The target was the FeMo cofactor biosynthesis protein NifB.

Target sequence: MRIAFATLGQDRIDAHFGEAPAFATYDVTPDNVRFIGMIYLPEQFAEDDKVESRAEMLRECAVVYCTQIGGPAAARLIQQNIHPLKVSEGTSIEGELQRFQTMLKGNPPPWLRKRLAEERESNDKQGG

Starting minibinder sequence: SKKQKEKEKLSIKLEKEIKKLAKIILADDKFIKNSPKGSKEALEAKKIYDKNDKILDKLRGELYNGWFYNPN

Computed backbone of the complex, before any changes:
Amino acid sequence: MRIAFATLGQDRIDAHFGEAPAFATYDVTPDNVRFIGMIYLPEQFAEDDKVESRAEMLRECAVVYCTQIGGPAAARLIQQNIHPLKVSEGTSIEGELQRFQTMLKGNPPPWLRKRLAEERESNDKQGG
Amino acid sequence: SKKQKEKEKLSIKLEKEIKKLAKIILADDKFIKNSPKGSKEALEAKKIYDKNDKILDKLRGELYNGWFYNPN
């Protein structure tokens, strides 16, 4: 399952969704956490283009962590089945990855269970 | 457990409400942006939008915080 963190380029969740210069992305399973890479955002002039560009670049993510997110941006992500999570500024990326992984090992919520089942089915058919 | 089943029912209900409300918010946002500023219609839509935005934020907090901070 792919997860993104709004960050100023460090190991912390310390950026507003609409203002983050980068998103750190990870693939998380019950057994493994793998860093995928950084998504650096291009300079843009229009606010609508900014939200749409960020949503498109994060289209493979199930969850996006940030400190703040505006209502229209959150609604747009939700329509794409991307769940925005707000956390306190400075929350550790490593700490949240471990919390997320622990939740996946236990009893994940129904909306994540559906996503996990789809990813498992896709891997068996495509990459197996 | 009964407690876990109740949590799952709540999560399913909240997710459905959140997705429905997100559609409404996006539609209202587009309508407001395409309306003449200060029109009666835009002002009415803005009131509804502001109410729904607050509800969406509250429901998202219940869905995510209730699950991540209460693992059982």
């Amino acid at each position: 399952m792919r997860i993104a963190f709004a960050t100023l380029g460090q190991d912390r969740i310390d950026a507003h969704f609409g203002e983050a210069p980068a998103f750190a992305t990870y693939d998380v399973t019950p057994d493994n956490v793998r860093f995928i890479g950084m998504i650096y955002l291009p300079e843009q002039f229009a606010e609508d283009d900014k939200v749409e560009s960020r949503a498109e670049m994060l289209r493979e993510c199930a969850v996006v962590y940030c400190t703040q997110i505006g209502g229209p941006a959150a609604a747009r992500l939700i329509q794409q089945n991307i769940h925005p999570l707000k956390v306190s500024e400075g929350t550790s990326i490593e700490g949240e990855l471990q919390r997320f992984q622990t939740m996946l090992k236990g009893n994940p919520p129904p909306w994540l269970r559906k996503r996990l089942a789809e990813e498992r089915e896709s891997n068996d058919k495509q990459g197996g | 457990s009964k407690k876990q089943k109740e949590k799952e029912k709540l999560s399913i209900k909240l997710e459905k409400e959140i997705k429905k409300l997100a559609k409404i918010i996006l539609a209202d946002d587009k309508f407001i942006k395409n309306s003449p500023k200060g029109s009666k219609e835009a002002l009415e839509a803005k009131k509804i939008y502001d109410k729904n935005d607050k509800i969406l934020d509250k429901l998202r907090g219940e869905l995510y915080n209730g699950w991540f901070y209460n693992p059982n």

All structures and binding effects described here were predicted by computation, and none was measured.

The swap A22→S, in the binder's first helix, was predicted to be tolerated, and the starting design remained the template, the best design so far and the basis for the next. Serine lay against the target's A75 and I78 just as alanine had, which suggested that a small hydroxyl could fit there without adding anything useful.

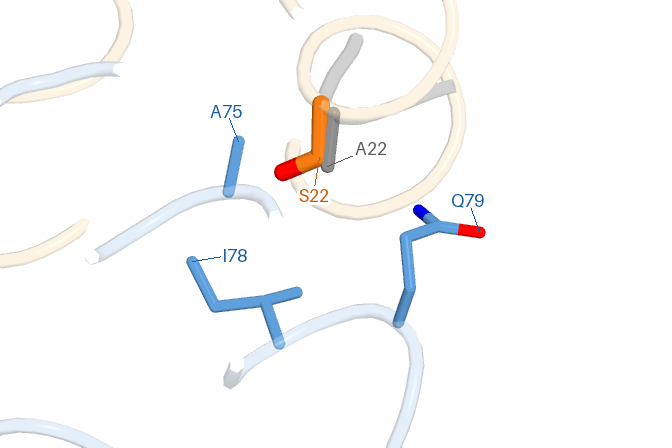
A22→S beside target A75, I78 and Q79, with the old side chain in gray, the new one in orange and target residues in blue. Dashes in these pictures mark polar contacts in a single prediction; the text follows the consensus of the predictions, so the two can differ.

Y49→F + R60→W, both in the second helix, scored level with the template and was not kept. Phenylalanine retained tyrosine's contact with target P72. Tryptophan preserved arginine's hydrogen bond to the backbone of target P84, but leaned on that proline instead of I78.

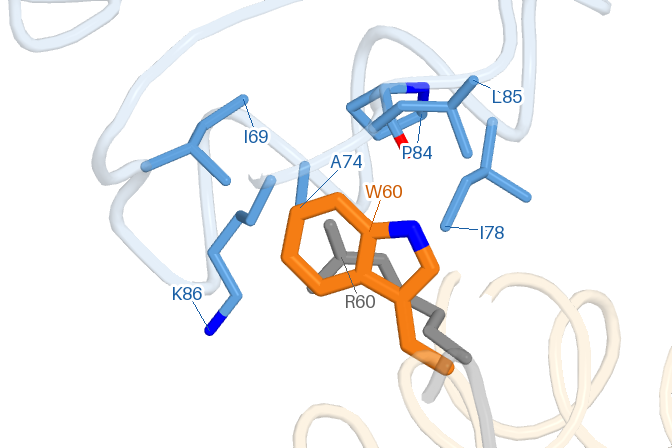
R60→W among target I69, A74, I78, P84, L85 and K86.

For Y49→H + R60→W the predicted effect was neutral, leaving the template unchanged. Histidine also met target P72, while tryptophan lay against I78 and P84 without the backbone hydrogen bond. Binder I25 gained contact with target P72, and binder F68 with target R99, so gains and losses may have offset each other.

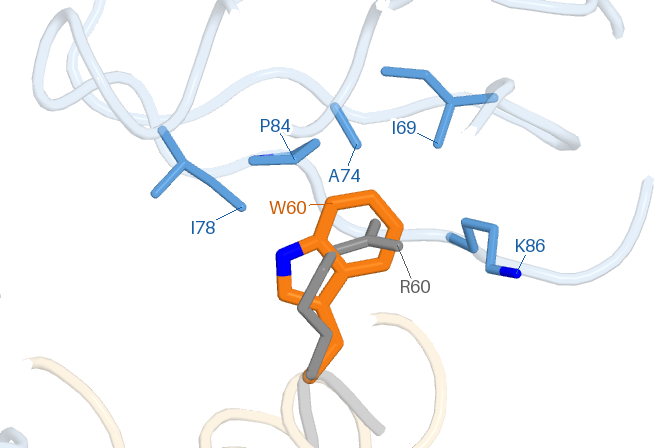
R60→W with target I69, A74, I78, P84 and K86.

I18→F + A22→Q was predicted to be severely damaging and was discarded. In the template, both first-helix residues touched target I78, and the alanine also touched A75. The variant could not be placed reliably on the target. Larger side chains may have crowded this close approach between helices, although neither swap was tested alone.

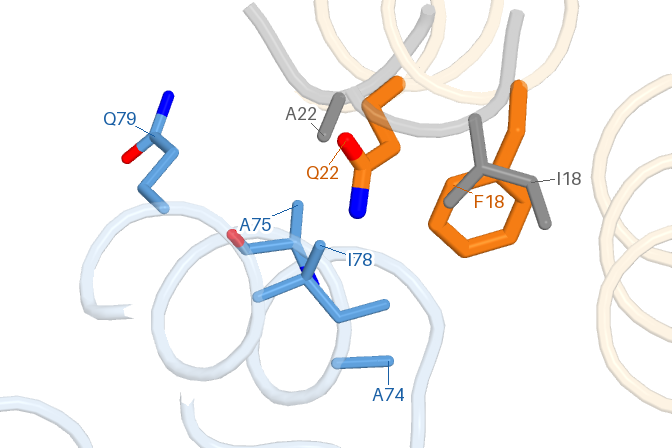
I18→F + A22→Q facing target A74, A75, I78 and Q79.

Y49→L scored above the template and was carried forward. Leucine rested on target P72 as tyrosine had, but binder I25 now reached that proline too, and binder D53 settled against target G71 and hydrogen-bonded to its backbone. A compact aliphatic side chain plausibly let both binder helices fit more closely around the start of this target helix.

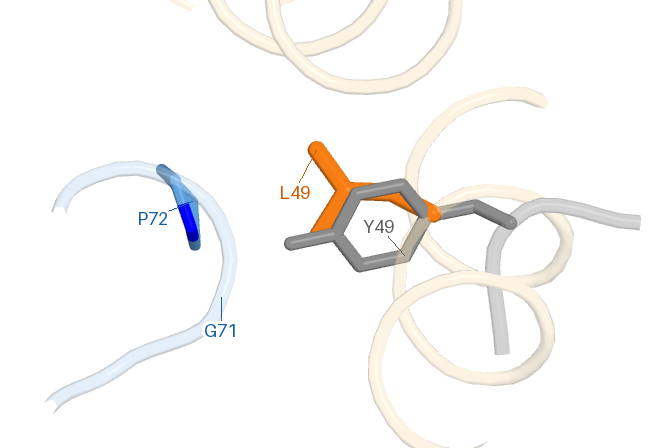
Y49→L next to target G71 and P72.

Near the end of the second helix, W67→L was computed to be neutral, so tryptophan stayed. Its ring had covered the target's P108, P109 and P110, whereas leucine touched M103, P109 and W111. Binder I12 lost target P110, binder F68 lost target M103, and binder D53 lost its hydrogen bond. The alternative nonpolar packing may have made up the difference.

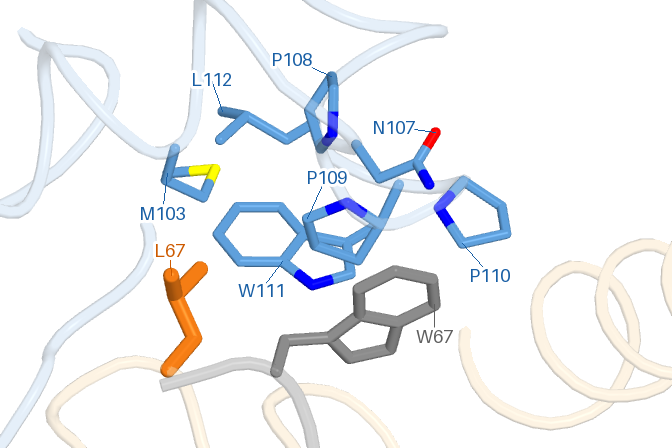
W67→L beside target M103 and the stretch from N107 to L112.

L63→N, a turn earlier in that helix, was computed to be favorable and entered the template. Leucine's nonpolar contact with target W111 gave way to a backbone hydrogen bond with the same residue. Further hydrogen bonds appeared from binder N65 and W67 to the target backbone at K86 and N107, respectively, and from binder Y69 to target E96, although binder Y64 lost its bond to target H83. The benefit seemed to come from a reseating of the whole helix end.

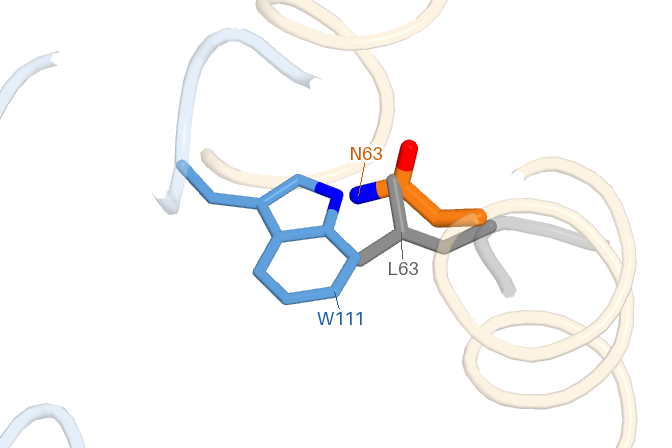
L63→N alongside target W111.

The design with L26→P + Y64→N scored far below the template and was dropped. Binder L26 had lain across target A75, R76 and Q79, and binder Y64 across target H83, L85 and W111. Afterward, no dependable binding arrangement was predicted. Proline tends to disrupt a helix, and asparagine cannot replace a broad aromatic surface, so either swap or both could have been responsible.

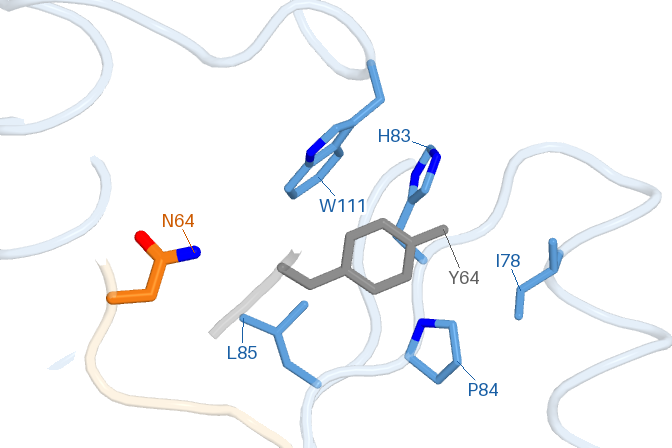
Y64→N, with the variant overlaid on the earlier design's pose, near target I78, H83, P84, L85 and W111.

E15→M, in the first helix, was predicted to be tolerated but was not adopted. Methionine kept glutamate's contact with target W111 and added H83. Binder S11 and Y64 gained hydrogen bonds to those target residues, respectively, while binder R60 slipped off target A74. The added contacts did not translate into a predicted advantage.

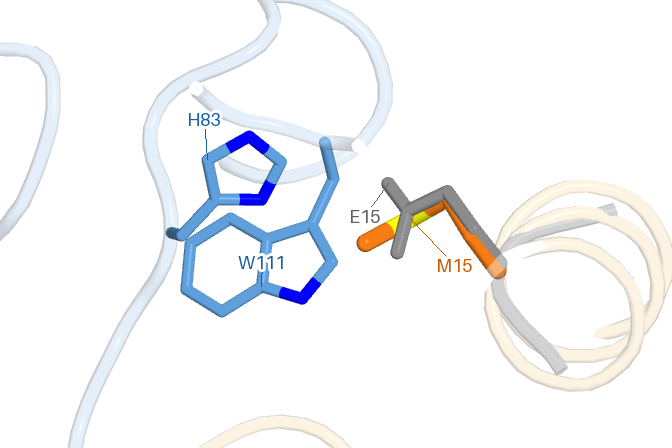
E15→M near target H83 and W111.

With F68→G, late in the second helix, the predicted effect was strongly negative, and the template stood. Phenylalanine had occupied a hydrophobic patch formed by target L85, F100, M103 and W111, whereas glycine only grazed K86, V87 and R99. The hydrogen bond from binder N63 also disappeared. Binder Y69 reached target L85, but apparently could not replace the missing side chain.

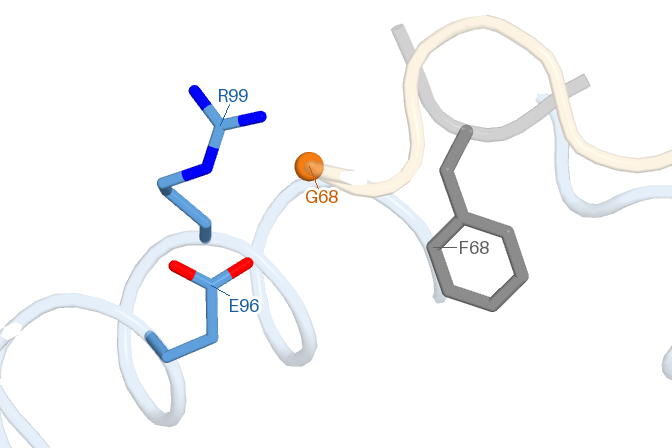
F68→G, with the old binder overlaid on the new pose, near target E96 and R99.

N72→H, at the binder's C-terminus, made no appreciable predicted difference and was left out. Asparagine had only brushed target N107, and histidine found no lasting partner, consistent with a loop end that contributed little.

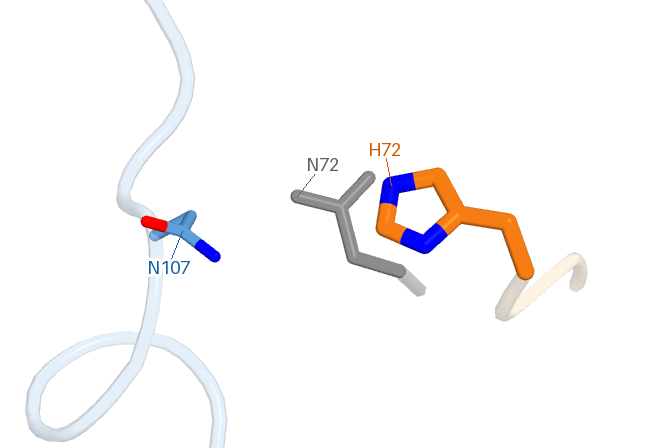
N72→H near target N107.

Y64→F was computed to be unfavorable, so tyrosine was retained. It had spanned target H83, L85 and W111 from the second helix, but phenylalanine kept only L85, and neighboring binder N63 lost its backbone hydrogen bond. The hydroxyl may have helped position the ring. It had bonded to target H83 in some designs, though not in this template, so a broken bond to H83 was not an established explanation.

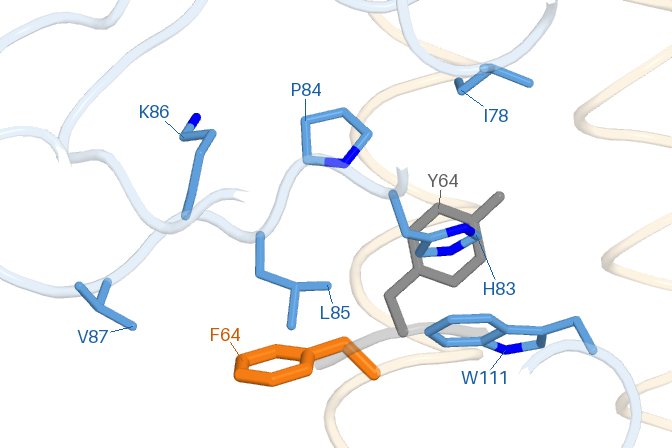
Y64→F among target I78, H83, P84, L85, K86, V87 and W111.

F68→R scored below the template and was set aside. Arginine left the hydrophobic patch that phenylalanine had filled, touching target V87 and forming a salt bridge with E96 close to the positive charge of R99. Binder W67 and Y69 also lost their hydrogen bonds. The new ion pair seemingly did not repay the lost packing and the possible repulsion.

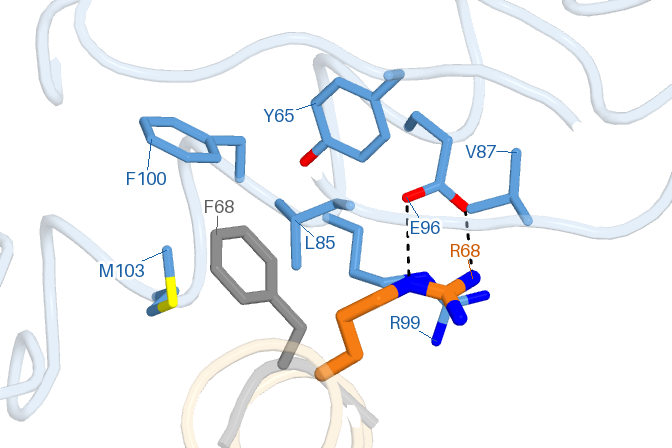
F68→R with target Y65, L85, V87, E96, R99, F100 and M103.

The predicted effect of D28→E was neutral, and the template was unchanged. Neither acid made sustained contact with the target from this first-helix position, so a longer side chain of the same charge presumably had little to alter.

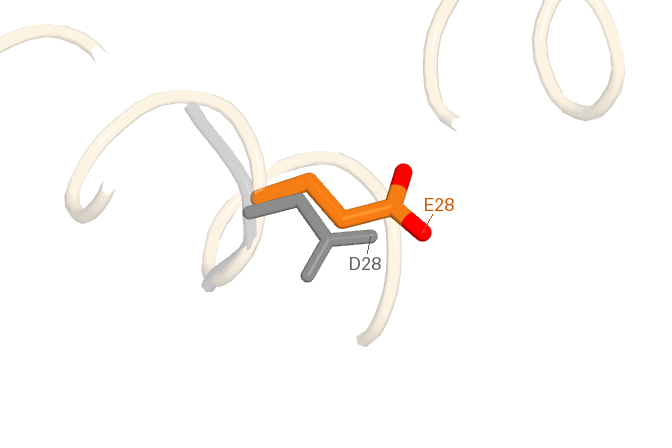
D28→E, with no target residue close enough to be drawn.

D53→S + F68→I, both in the second helix, was predicted to be advantageous and became the template. Serine gave up aspartate's hydrogen bond to target G71 and only skimmed G71 and P72. Isoleucine kept phenylalanine's contacts with target L85, F100 and W111, exchanging M103 for R99. Elsewhere, binder L56 reached target A75, and binder P71 made a backbone hydrogen bond to target N107. A branched aliphatic group thus appeared to suit the hydrophobic patch, but the gain could not be assigned to either swap alone.

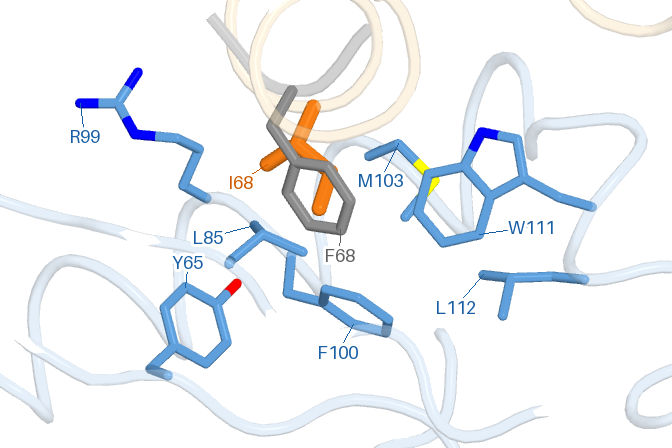
F68→I among target Y65, L85, R99, F100, M103, W111 and L112.

Q4→H, near the start of the first helix, scored about the same as the template and was not carried forward. Glutamine's hydrogen bond to target N107 was reduced to a glancing contact. Such a peripheral bond may have been worth little, since water can satisfy the same groups.

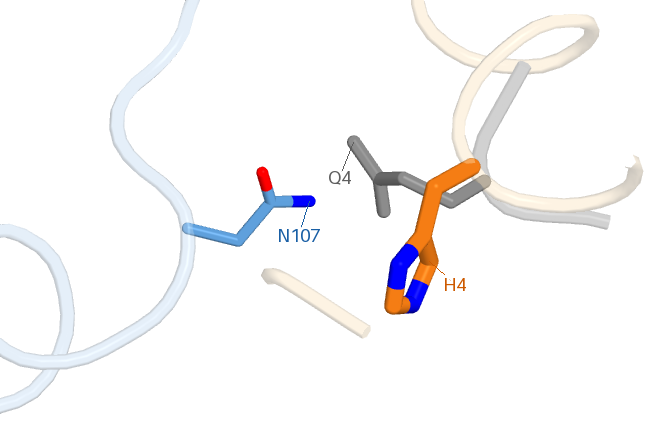
Q4→H beside target N107.

E8→A + D57→M, one swap in each helix, was computed to be neutral, and the template stayed. Salt bridges from binder E8 to target R113 and from binder D57 to target K86 were lost. Alanine scarcely reached the target, while methionine found its I69, and binder R60 shifted from target A74 and I78 to K86. Either the salt bridges mattered little or the new packing compensated.

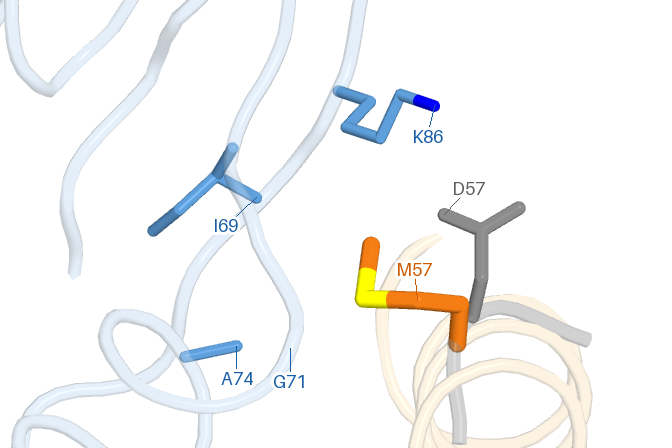
D57→M near target I69, G71, A74 and K86.

D29→L + I68→E was computed to be highly unfavorable and was rejected. Leucine removed a negative charge near target D48 but made only faint contact with P72, on which aspartate had rested. Glutamate held none of isoleucine's contacts with target L85, R99, F100 and W111. The cost of burying a carboxylate was a likely cause, in line with the glycine and arginine results at binder position 68, although the paired swap prevented a firm assignment.

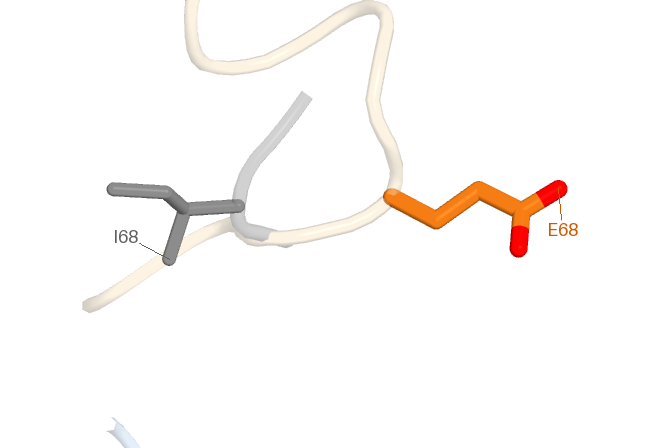
I68→E, with the old binder overlaid on the new pose and no target residue close enough to be drawn.

The best design overall carried Y49→L + D53→S + L63→N + F68→I. It scored far above the starting design, and its interface was predicted with confidence.

Final sequence: SKKQKEKEKLSIKLEKEIKKLAKIILADDKFIKNSPKGSKEALEAKKILDKNSKILDKLRGENYNGWIYNPN

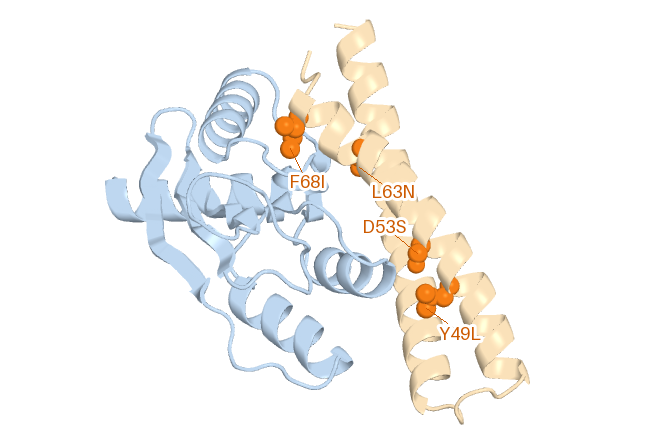
The whole final complex, with the target in pale blue, the binder in pale orange and side chains that differ from the start as orange spheres.

Taken together, the predictions favored a binder whose second helix ended in a well-packed hydrophobic group. Binder position 68 needed a substantial nonpolar side chain, isoleucine or phenylalanine, against target L85, F100 and W111. Position 64 did best with tyrosine across target H83, L85 and W111, while position 67 accepted tryptophan or leucine beside the target's run of prolines. Asparagine was preferred to leucine at binder position 63, where it came with additional hydrogen bonds nearby.

Along the target helix from G71 to Q79, the favored designs presented binder I18, a small residue at 22, and I25 and L26, with leucine preferred to tyrosine at 49. Swaps at binder positions 4, 8, 15, 28, 57, 60 and 72 changed little in the combinations tried. The predictions argued against glycine or a charge at 68 and against removing the hydroxyl at 64. On the weaker evidence of paired swaps, they also disfavored added bulk at 18 and 22, and proline at 26 together with asparagine at 64.